# Nanobody variants against the heme-degrading monooxygenase HmoB

The target is the bacterial heme-degrading monooxygenase HmoB.

Target sequence: MFVVLINFPSIKAGKEAEFEEWFAWSNQQFARFNGFVGRRLLKPVGGGRYAAIVEFESEDNFRAMHGSAEHDEAGERVRPLLQGSPTPQFYEVVVE

Starting nanobody, numbered sequentially along the chain: QVQLVESGGGLVQAGGSLRLSCAASGFISGIYIVNWFRRAPGKEREFVAAIFSDTGRAFYTDSVQGRFTISRDHAKNTVSLQMNSLRPEDTAVYYCAAEYWERGNYEEYWGQGTRVTVSA

Here is the predicted structure of the unmutated complex.
């Protein structure tokens, strides 16, 4: 399993609800891709920033979604809500 | 290895225009998107505009929509931001940033910034 941890920058003040709605909408778009396992948004508990966990069966499956028109449209909609770029870190599951 | 250099900043009167350029050097294959961000004195950095490397599709934050145009010159490996109808609230240091995405690798490159001052 290929896992991406996304650290979001600060969300533009007053846009948090719109950001969460965007995430839910974008999950519906990305769930159609081969190898999609799950994608979850994490809200900070004691201050901090949103994060996401993205799971695909393989890196090639993730790359197909990441290079798609659907992913580009999702990025186009979200970036005006953000105060910087999302920062991914890439993992493979080695112990289950 | 990728270096980004912004240019074209300066002082301009409200209602005026400036054109910023972001020149890339080094190996640029795998660049997914080029962004412009800005930081006004005492404020947080904010998104301004971006252009996708593969499609050339551009998009903007609401406050600059219809006034700013981002474009790409493939032959010169540059991305430009045409800023029209400038307002004093557009005063900021403008940064270009490129995101590289290839084979599970992510890199983000930032320029040093170029200062834009819009006088009333």
């Amino acid at each position: 399993m290929f896992v991406v941890l996304i650290n979001f920058p600060s969300i533009k003040a007053g846009k948090e609800a719109e950001f969460e709605e965007w995430f839910a909408w974008s999950n519906q778009q990305f769930a159609r891709f081969n190898g999609f396992v799950g994608r979850r948004l994490l809200k900070p508990v004691g201050g901090g920033r949103y994060a996401a966990i993205v799971e695909f069966e393989s890196e090639d499956n993730f790359r197909a979604m990441h290079g798609s028109a659907e992913h580009d449209e999702a990025g186009e909609r979200v970036r005006p809500l953000l105060q910087g770029s999302p920062t991914p870190q890439f993992y493979e599951v080695v112990v289950e | 290895q990728v270096q980004l250099v912004e240019s074209g900043g300066g002082l301009v009167q409200a209602g005026g225009s400036l054109r910023l350029s972001c020149a890339a050097s080094g190996f640029i294959s795998g660049i997914y998107i080029v962004n412009w961000f800005r930081r006004a004195p005492g404020k947080e950095r904010e998104f301004v505009a971006a252009i996708f490397s593969d499609t050339g599709r551009a998009f903007y934050t609401d406050s600059v929509q219809g006034r700013f145009t981002i474009s790409r010159d493939h032959a010169k490996n540059t991305v430009s931001l045409q800023m029209n109808s400038l307002r004093p609230e557009d005063t900021a240091v403008y940064y270009c940033a490129a995101e590289y995405w290839e084979r599970g690798n992510y890199e983000e490159y930032w320029g040093q910034g170029t200062r834009v001052t819009v006088s009333a």

All structures and effects on binding described here are predictions, not measurements.

## The CDR loops and the target's helices and strands

The starting nanobody is the first template, the design to which changes are applied. The first variant carries p.Ile33Phe, at a CDR1 residue that rests against target Arg79. It underperforms in silico. Phe33 still meets Arg79, so the contacts do not explain the loss, though a rigid ring may fit less comfortably than isoleucine.

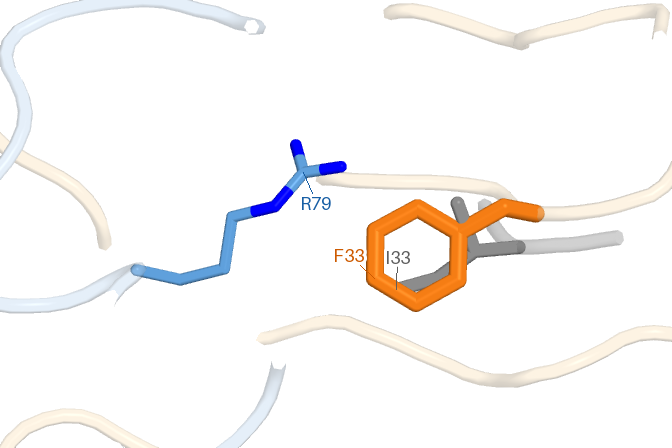
The p.Ile33Phe change beside target Arg79, with the old side chain gray, the new one orange and the target blue. The close-ups each come from a single predicted structure, whose polar contacts are dashed; the text goes by what most predictions agree on, which may be fewer bonds.

In CDR3, p.Trp101His/p.Tyr106Met replaces a tryptophan lying against target Phe62, His66, Pro88 and Phe90, and a tyrosine covering target Thr87 and Pro88. The predicted effect is strongly negative, and the variant cannot be placed reliably on the target. This largely nonpolar patch probably needs broad rings, although the two changes cannot be judged separately.

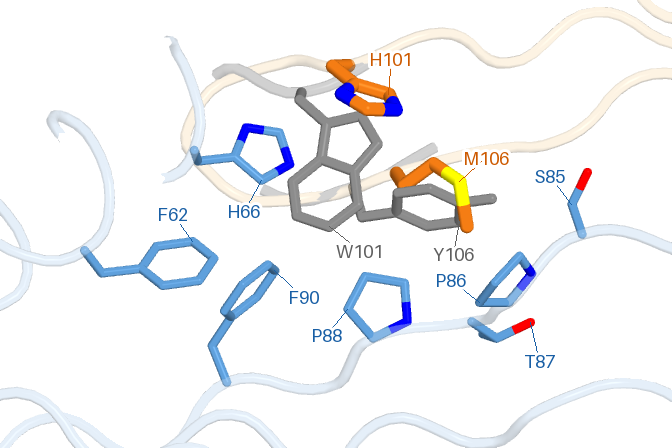
The p.Trp101His/p.Tyr106Met changes among target Phe62, His66, Thr87, Pro88 and Phe90.

Next comes p.Phe52Tyr/p.Arg103Pro. Binder Phe52 touches target Asp72, while binder Arg103 forms a salt bridge with target Asp60 and lies against the like-charged Arg63. This variant is expected to be a much weaker binder. No dependable complex emerges; proline may restrict the CDR3 backbone, or the added hydroxyl may crowd CDR2.

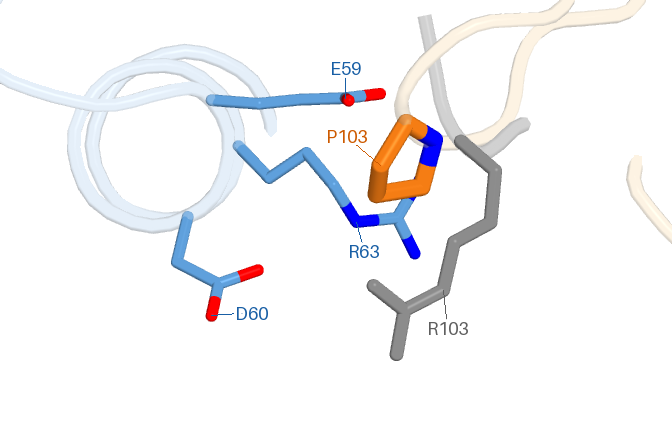
The p.Arg103Pro change, superimposed on the template complex, near target Glu59, Asp60 and Arg63.

The variant p.Phe52Lys/p.Gly104Ala alters the same ring beside target Asp72, along with a glycine whose backbone hydrogen-bonds to target Glu59. It is predicted to be harmful. Lys52 forms a salt bridge with Asp72, but Ala104 makes no lasting contact, binder Tyr32 leaves target His66 and His71, and binder Arg103 loses its bridge to Asp60. The new charge pair apparently cannot offset the overall cost, whose source remains unclear.

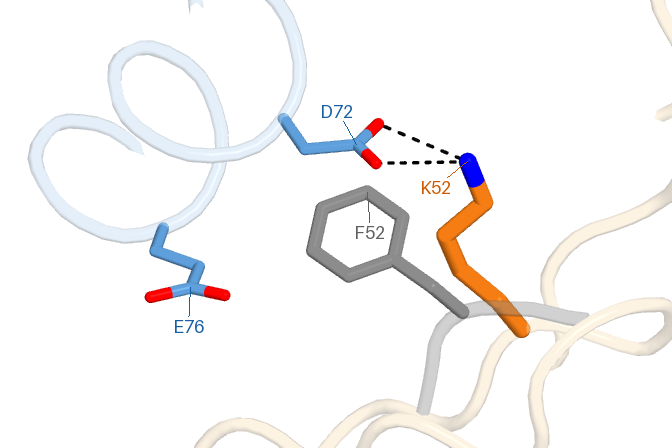
The p.Phe52Lys change with target Asp72 and Glu76.

On its own, p.Arg103Gly removes the side chain that reaches target Asp60 and Arg63. The variant underperforms badly in silico and has no well-defined binding mode. Any relief from repulsion by Arg63 seems to be outweighed, perhaps because adjacent glycines at 103 and 104 leave the loop too mobile.

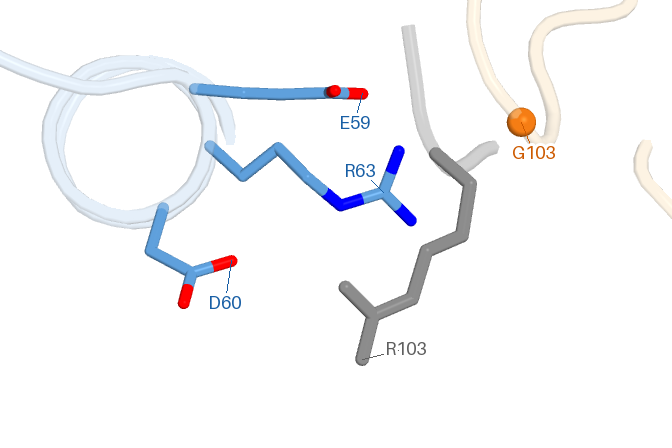
The p.Arg103Gly change facing target Glu59, Asp60 and Arg63.

With p.Tyr32Glu/p.Phe52Lys, two rings give way to charges. Binder Tyr32 leans on target His66 and hydrogen-bonds to His71 and Asp72, the aspartate that binder Phe52 also touches. The predicted effect is about neutral, and the template stays. Glu32 only grazes His66, Lys52 again pairs with Asp72, and binder Ile33 slips off target Arg79. The salt bridge may compensate for lost packing, and neither ring appears indispensable in this combination.

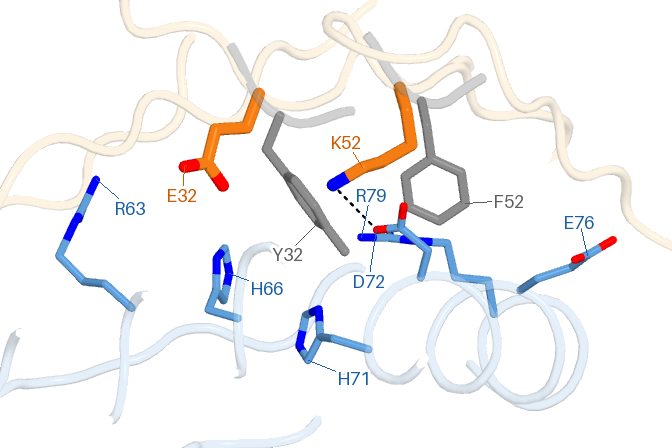
The p.Tyr32Glu/p.Phe52Lys changes near target His66, His71, Asp72 and Arg79.

The change p.Gly104Trp puts the largest side chain where only the binder's backbone meets target Glu59. It is predicted to be harmless but no real gain, and is not kept. Trp104 spreads over target Phe2, Glu59 and Phe90, while binder Tyr32 parts from target His66 and His71 and binder Arg103 from Asp60. There is room for a ring here, but its benefit may be cancelled by these shifts.

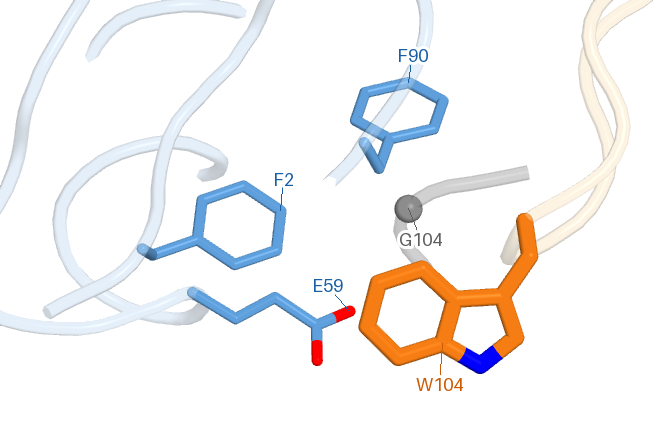
The p.Gly104Trp change beside target Phe2, Glu59 and Phe90.

Both residues altered in p.Asn35Phe/p.Glu102Asp make only glancing contact, Asn35 with target Arg79 and Ser85, and Glu102 with target Arg63. The pair is predicted to be very harmful, and no credible complex results. A phenyl ring may be too bulky for position 35, or the shorter acid may disturb CDR3. Light contact evidently does not make a position free to vary.

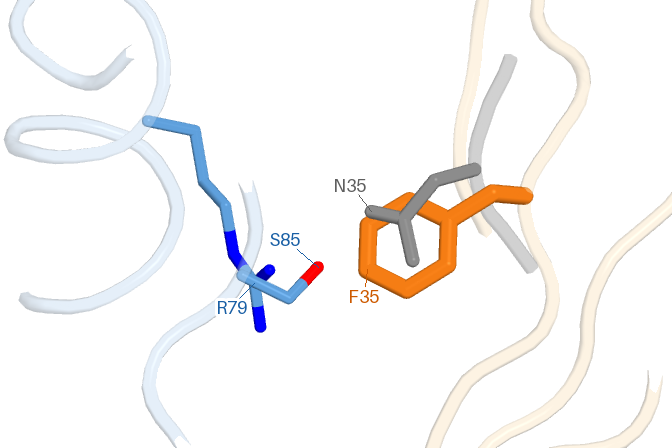
The p.Asn35Phe change near target Arg79 and Ser85.

The variant p.Arg103Gly/p.Gly104Tyr removes the arginine beside target Asp60 and Arg63 and adds a ring where the backbone bonds to target Glu59. It outperforms the template by a wide margin in silico and replaces it. The Gly103 backbone now hydrogen-bonds to Arg63, and Tyr104 hydrogen-bonds to Glu59 while resting on it and on target Phe90. Framework Glu44 also reaches target Lys12 and Ala13, though binder Tyr32 lets go of His66 and His71.

Since p.Arg103Gly alone is strongly unfavorable, its effect depends on its neighbor. Plausibly, glycine removes the repulsion from Arg63 and lets the loop adjust, while tyrosine supplies the anchor that a pair of glycines lacks.

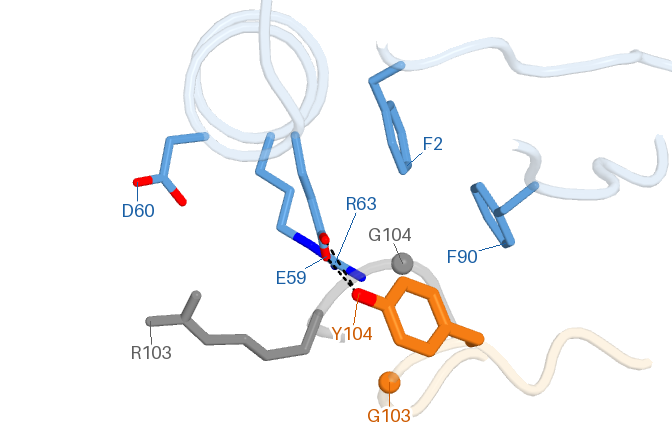
The p.Arg103Gly/p.Gly104Tyr changes with target Phe2, Glu59, Asp60, Arg63 and Phe90.

## Around target Asp72, Glu76 and Arg79

On the template carrying Gly103 and Tyr104, p.Phe52Tyr/p.Glu102Asp adds a hydroxyl to the ring at target Asp72 and shortens a glutamate that has no stable target partner. Much weaker binding is expected, and the nanobody's placement becomes uncertain. Each change has now appeared in two unfavorable pairs, but never alone, so either could be responsible.

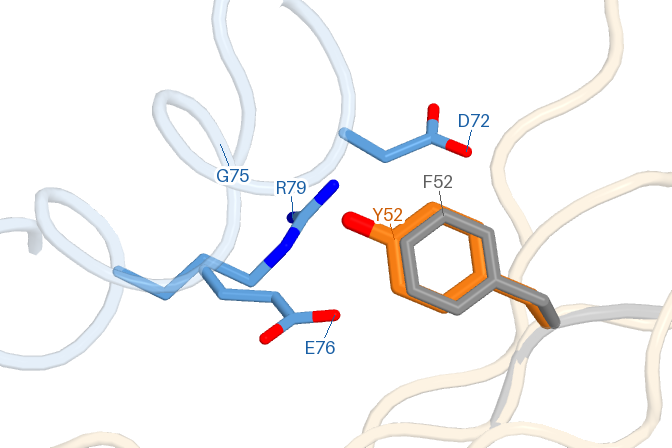
The p.Phe52Tyr change, overlaid on the template complex, with target Asp72, Gly75, Glu76 and Arg79.

Within CDR2, p.Phe52Leu/p.Arg57His replaces both the ring against target Asp72 and the arginine that forms a salt bridge with target Glu76. The predicted effect is sharply negative. There is no trustworthy structure to inspect, but histidine, shorter and mostly uncharged, is probably a poor substitute opposite this acidic stretch of helix.

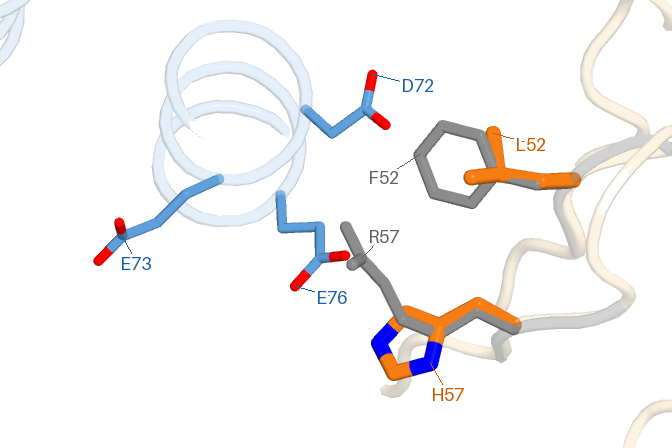
The p.Phe52Leu/p.Arg57His changes, superimposed on the template complex, beside target Asp72, Glu73 and Glu76.

The next variant is p.Asn35Asp/p.Arg57Thr. In this template, binder Asn35 hydrogen-bonds to target Arg79, and binder Arg57 pairs with target Glu76. The variant underperforms severely in silico. Asp35 gains a salt bridge to Arg79, whereas Thr57 hardly reaches Glu76. Losing the arginine may be the larger cost, but stripping water from a new carboxylate can also cost more than its salt bridge returns.

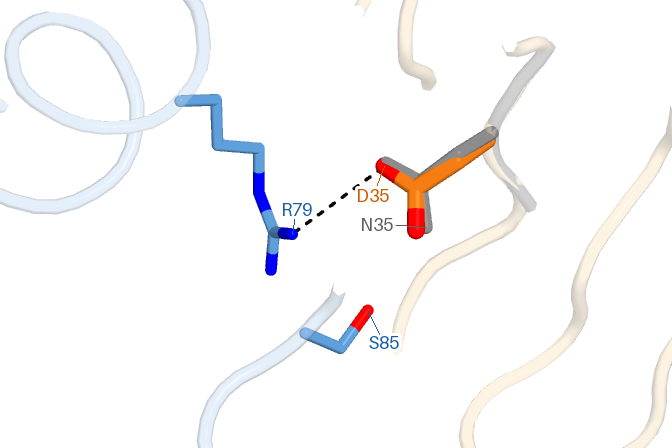
The p.Asn35Asp change with target Arg79 and Ser85.

The single change p.Asn35Thr also replaces the amide that bonds to target Arg79. It is predicted to be helpful and joins the template. Thr35 only brushes Arg79. Elsewhere, binder Tyr32 regains target His66 and Tyr104 reaches target Phe2, while binder Glu108 loosens on Ser85 and Trp110 leaves target Gly84. The local contacts offer no clear explanation; a compact, β-branched residue may simply support the surrounding loops better.

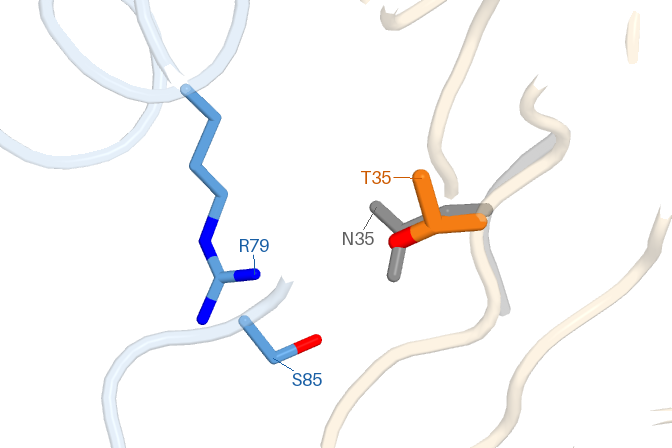
The p.Asn35Thr change next to target Arg79 and Ser85.

The change p.Glu99Arg reverses the charge of a CDR3 residue that forms a salt bridge with target Arg79 and a hydrogen bond with Ser85. This variant is expected to be a far weaker binder, and it finds no settled position on the target. The likely cause is that attraction to Arg79 turns into repulsion, with extra bulk adding to the strain.

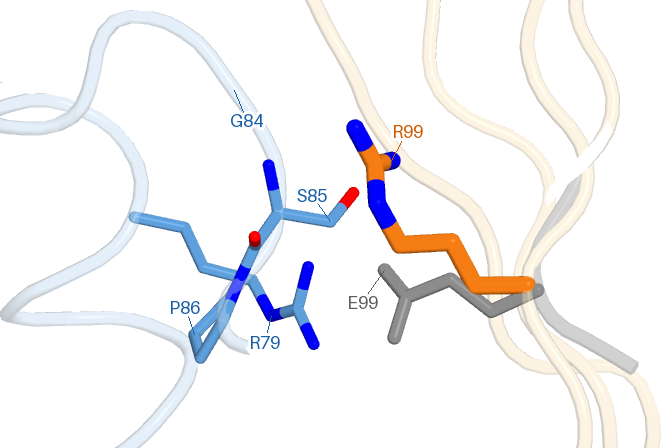
The p.Glu99Arg change, overlaid on the template complex, near target Arg79, Gly84, Ser85 and Pro86.

With p.Thr35Arg, a long cation replaces the threonine at the fringe of target Arg79. The change is predicted to be highly harmful. Arg35 presses against Arg79, binder Ile33 loses that same residue, and framework Phe37 comes away from target Gln83 and Gly84. CDR2 gains contacts along the target helix, but repulsion and crowding probably dominate.

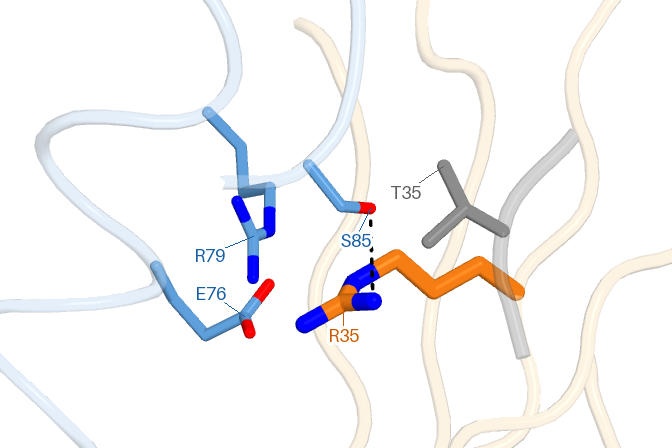
The p.Thr35Arg change with target Glu76, Arg79 and Ser85.

The variant p.Arg57Tyr alters only the salt-bridge partner of target Glu76. Its predicted effect is large and negative, with no reliable bound arrangement. This isolates position 57 and agrees with the pairs containing histidine or threonine there: the site seems to need a long, positively charged side chain.

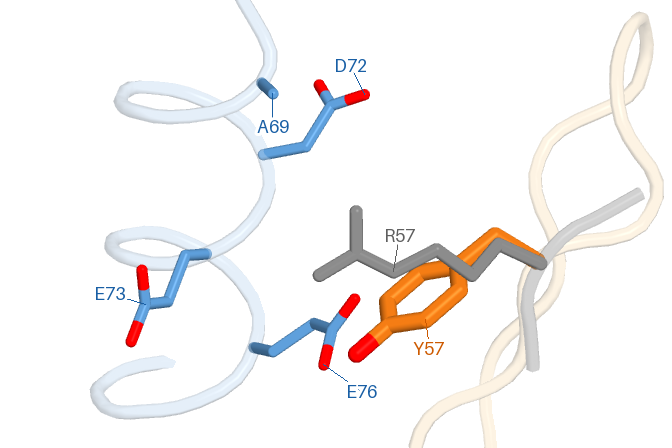
The p.Arg57Tyr change, superimposed on the template complex, near target Ala69, Asp72, Glu73 and Glu76.

## CDR3 along target Ser85 to Phe90

The change p.Glu108Gly removes a side chain that hydrogen-bonds to target Ser85. Predicted binding is essentially unchanged, so the template keeps Glu108. Gly108 has no persistent contact, while framework Trp110 settles back onto target Gly84. The hydrogen bond is probably worth little, as is common where water can take its place.

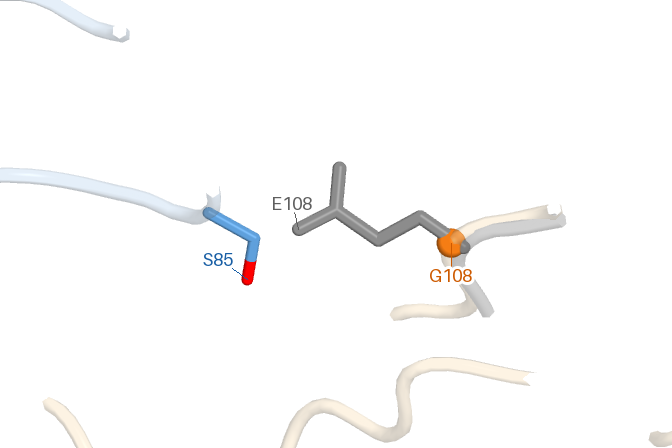
The p.Glu108Gly change beside target Ser85.

In p.Trp101Val/p.Tyr106His, the outgoing tryptophan contacts target His66, Pro88 and Phe90. The outgoing tyrosine lies over target Thr87 and Pro88 and hydrogen-bonds to the backbone of Pro86. In silico, the variant greatly underperforms, and it yields no convincing complex. As with the earlier pair at these positions, smaller side chains probably leave the patch around Pro88 poorly covered.

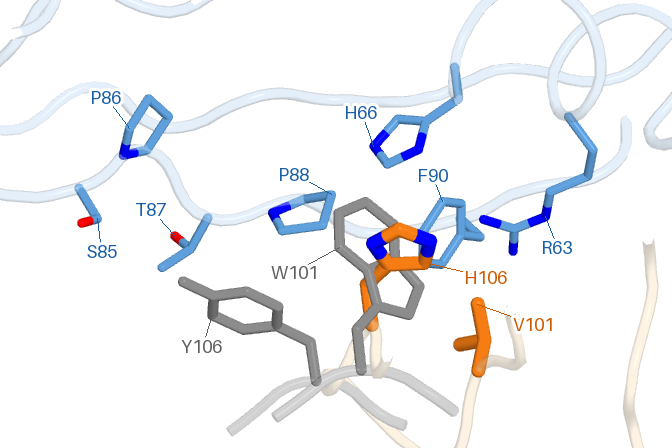
The p.Trp101Val/p.Tyr106His changes among target His66, Pro86, Thr87, Pro88 and Phe90.

The variant p.Tyr104Asn/p.Glu108Leu replaces the tyrosine that touches target Phe2, Glu59 and Phe90, and the glutamate bonded to target Ser85. It is expected to be a stronger binder and becomes the template. Asn104 retains the hydrogen bond to Glu59 and the contact with Phe90, Leu108 rests against Ser85, and binder Tyr32 gains a hydrogen bond to target Asp72. Asparagine may anchor the loop with less bulk, and leucine may be easier to bury than a charge, but neither change is tested alone.

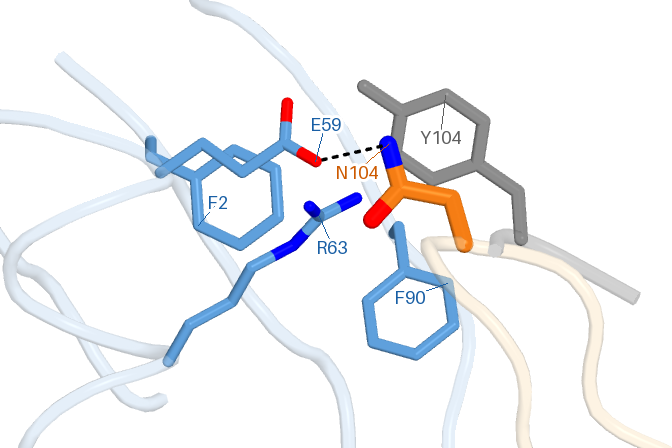
The p.Tyr104Asn change with target Phe2, Glu59, Arg63 and Phe90.

## The interface as a whole

The best design overall carries p.Asn35Thr/p.Arg103Gly/p.Gly104Asn/p.Glu108Leu. It far outperforms the starting nanobody in silico, and its interface is modelled with confidence.

Final sequence: QVQLVESGGGLVQAGGSLRLSCAASGFISGIYIVTWFRRAPGKEREFVAAIFSDTGRAFYTDSVQGRFTISRDHAKNTVSLQMNSLRPEDTAVYYCAAEYWEGNNYELYWGQGTRVTVSA

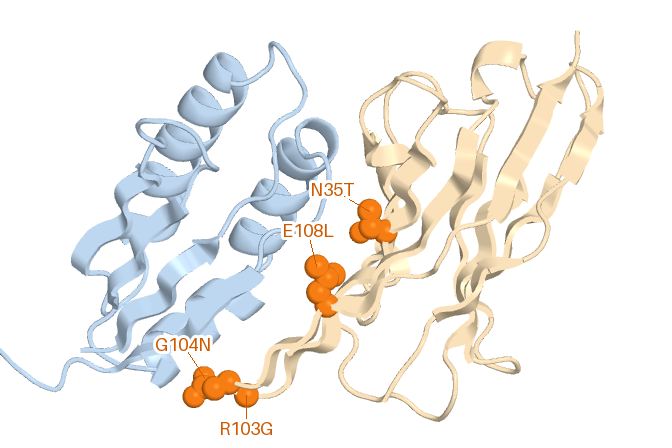
The final complex, with the target pale blue, the binder pale orange and the side chains that differ from the start as orange spheres.

The predictions favor a binder that matches the charges on the target helix, with Arg57 opposite target Glu76 and Glu99 opposite target Arg79. They also favor large aromatic residues at 101 and 106 around target Pro88, although that evidence comes from paired changes. Beside Arg79, binder position 33 does better with isoleucine than phenylalanine, and position 35 does best with small, neutral threonine. Binder Phe37, Glu44, Phe47 and Phe59 contribute further contacts but are never varied.

At the CDR3 tip, the preferred arrangement is Gly103 together with a residue at 104, such as asparagine or tyrosine, that hydrogen-bonds to target Glu59 and touches Phe90. Position 108 is tolerant and needs no charge.

The predictions argue against placing positive charge or extra bulk near target Arg79, replacing binder Arg57, shrinking the aromatic pair at 101 and 106, or leaving glycine at both 103 and 104. They also counsel judging a new salt bridge by what is given up for it, since no variant that adds one improves on its template.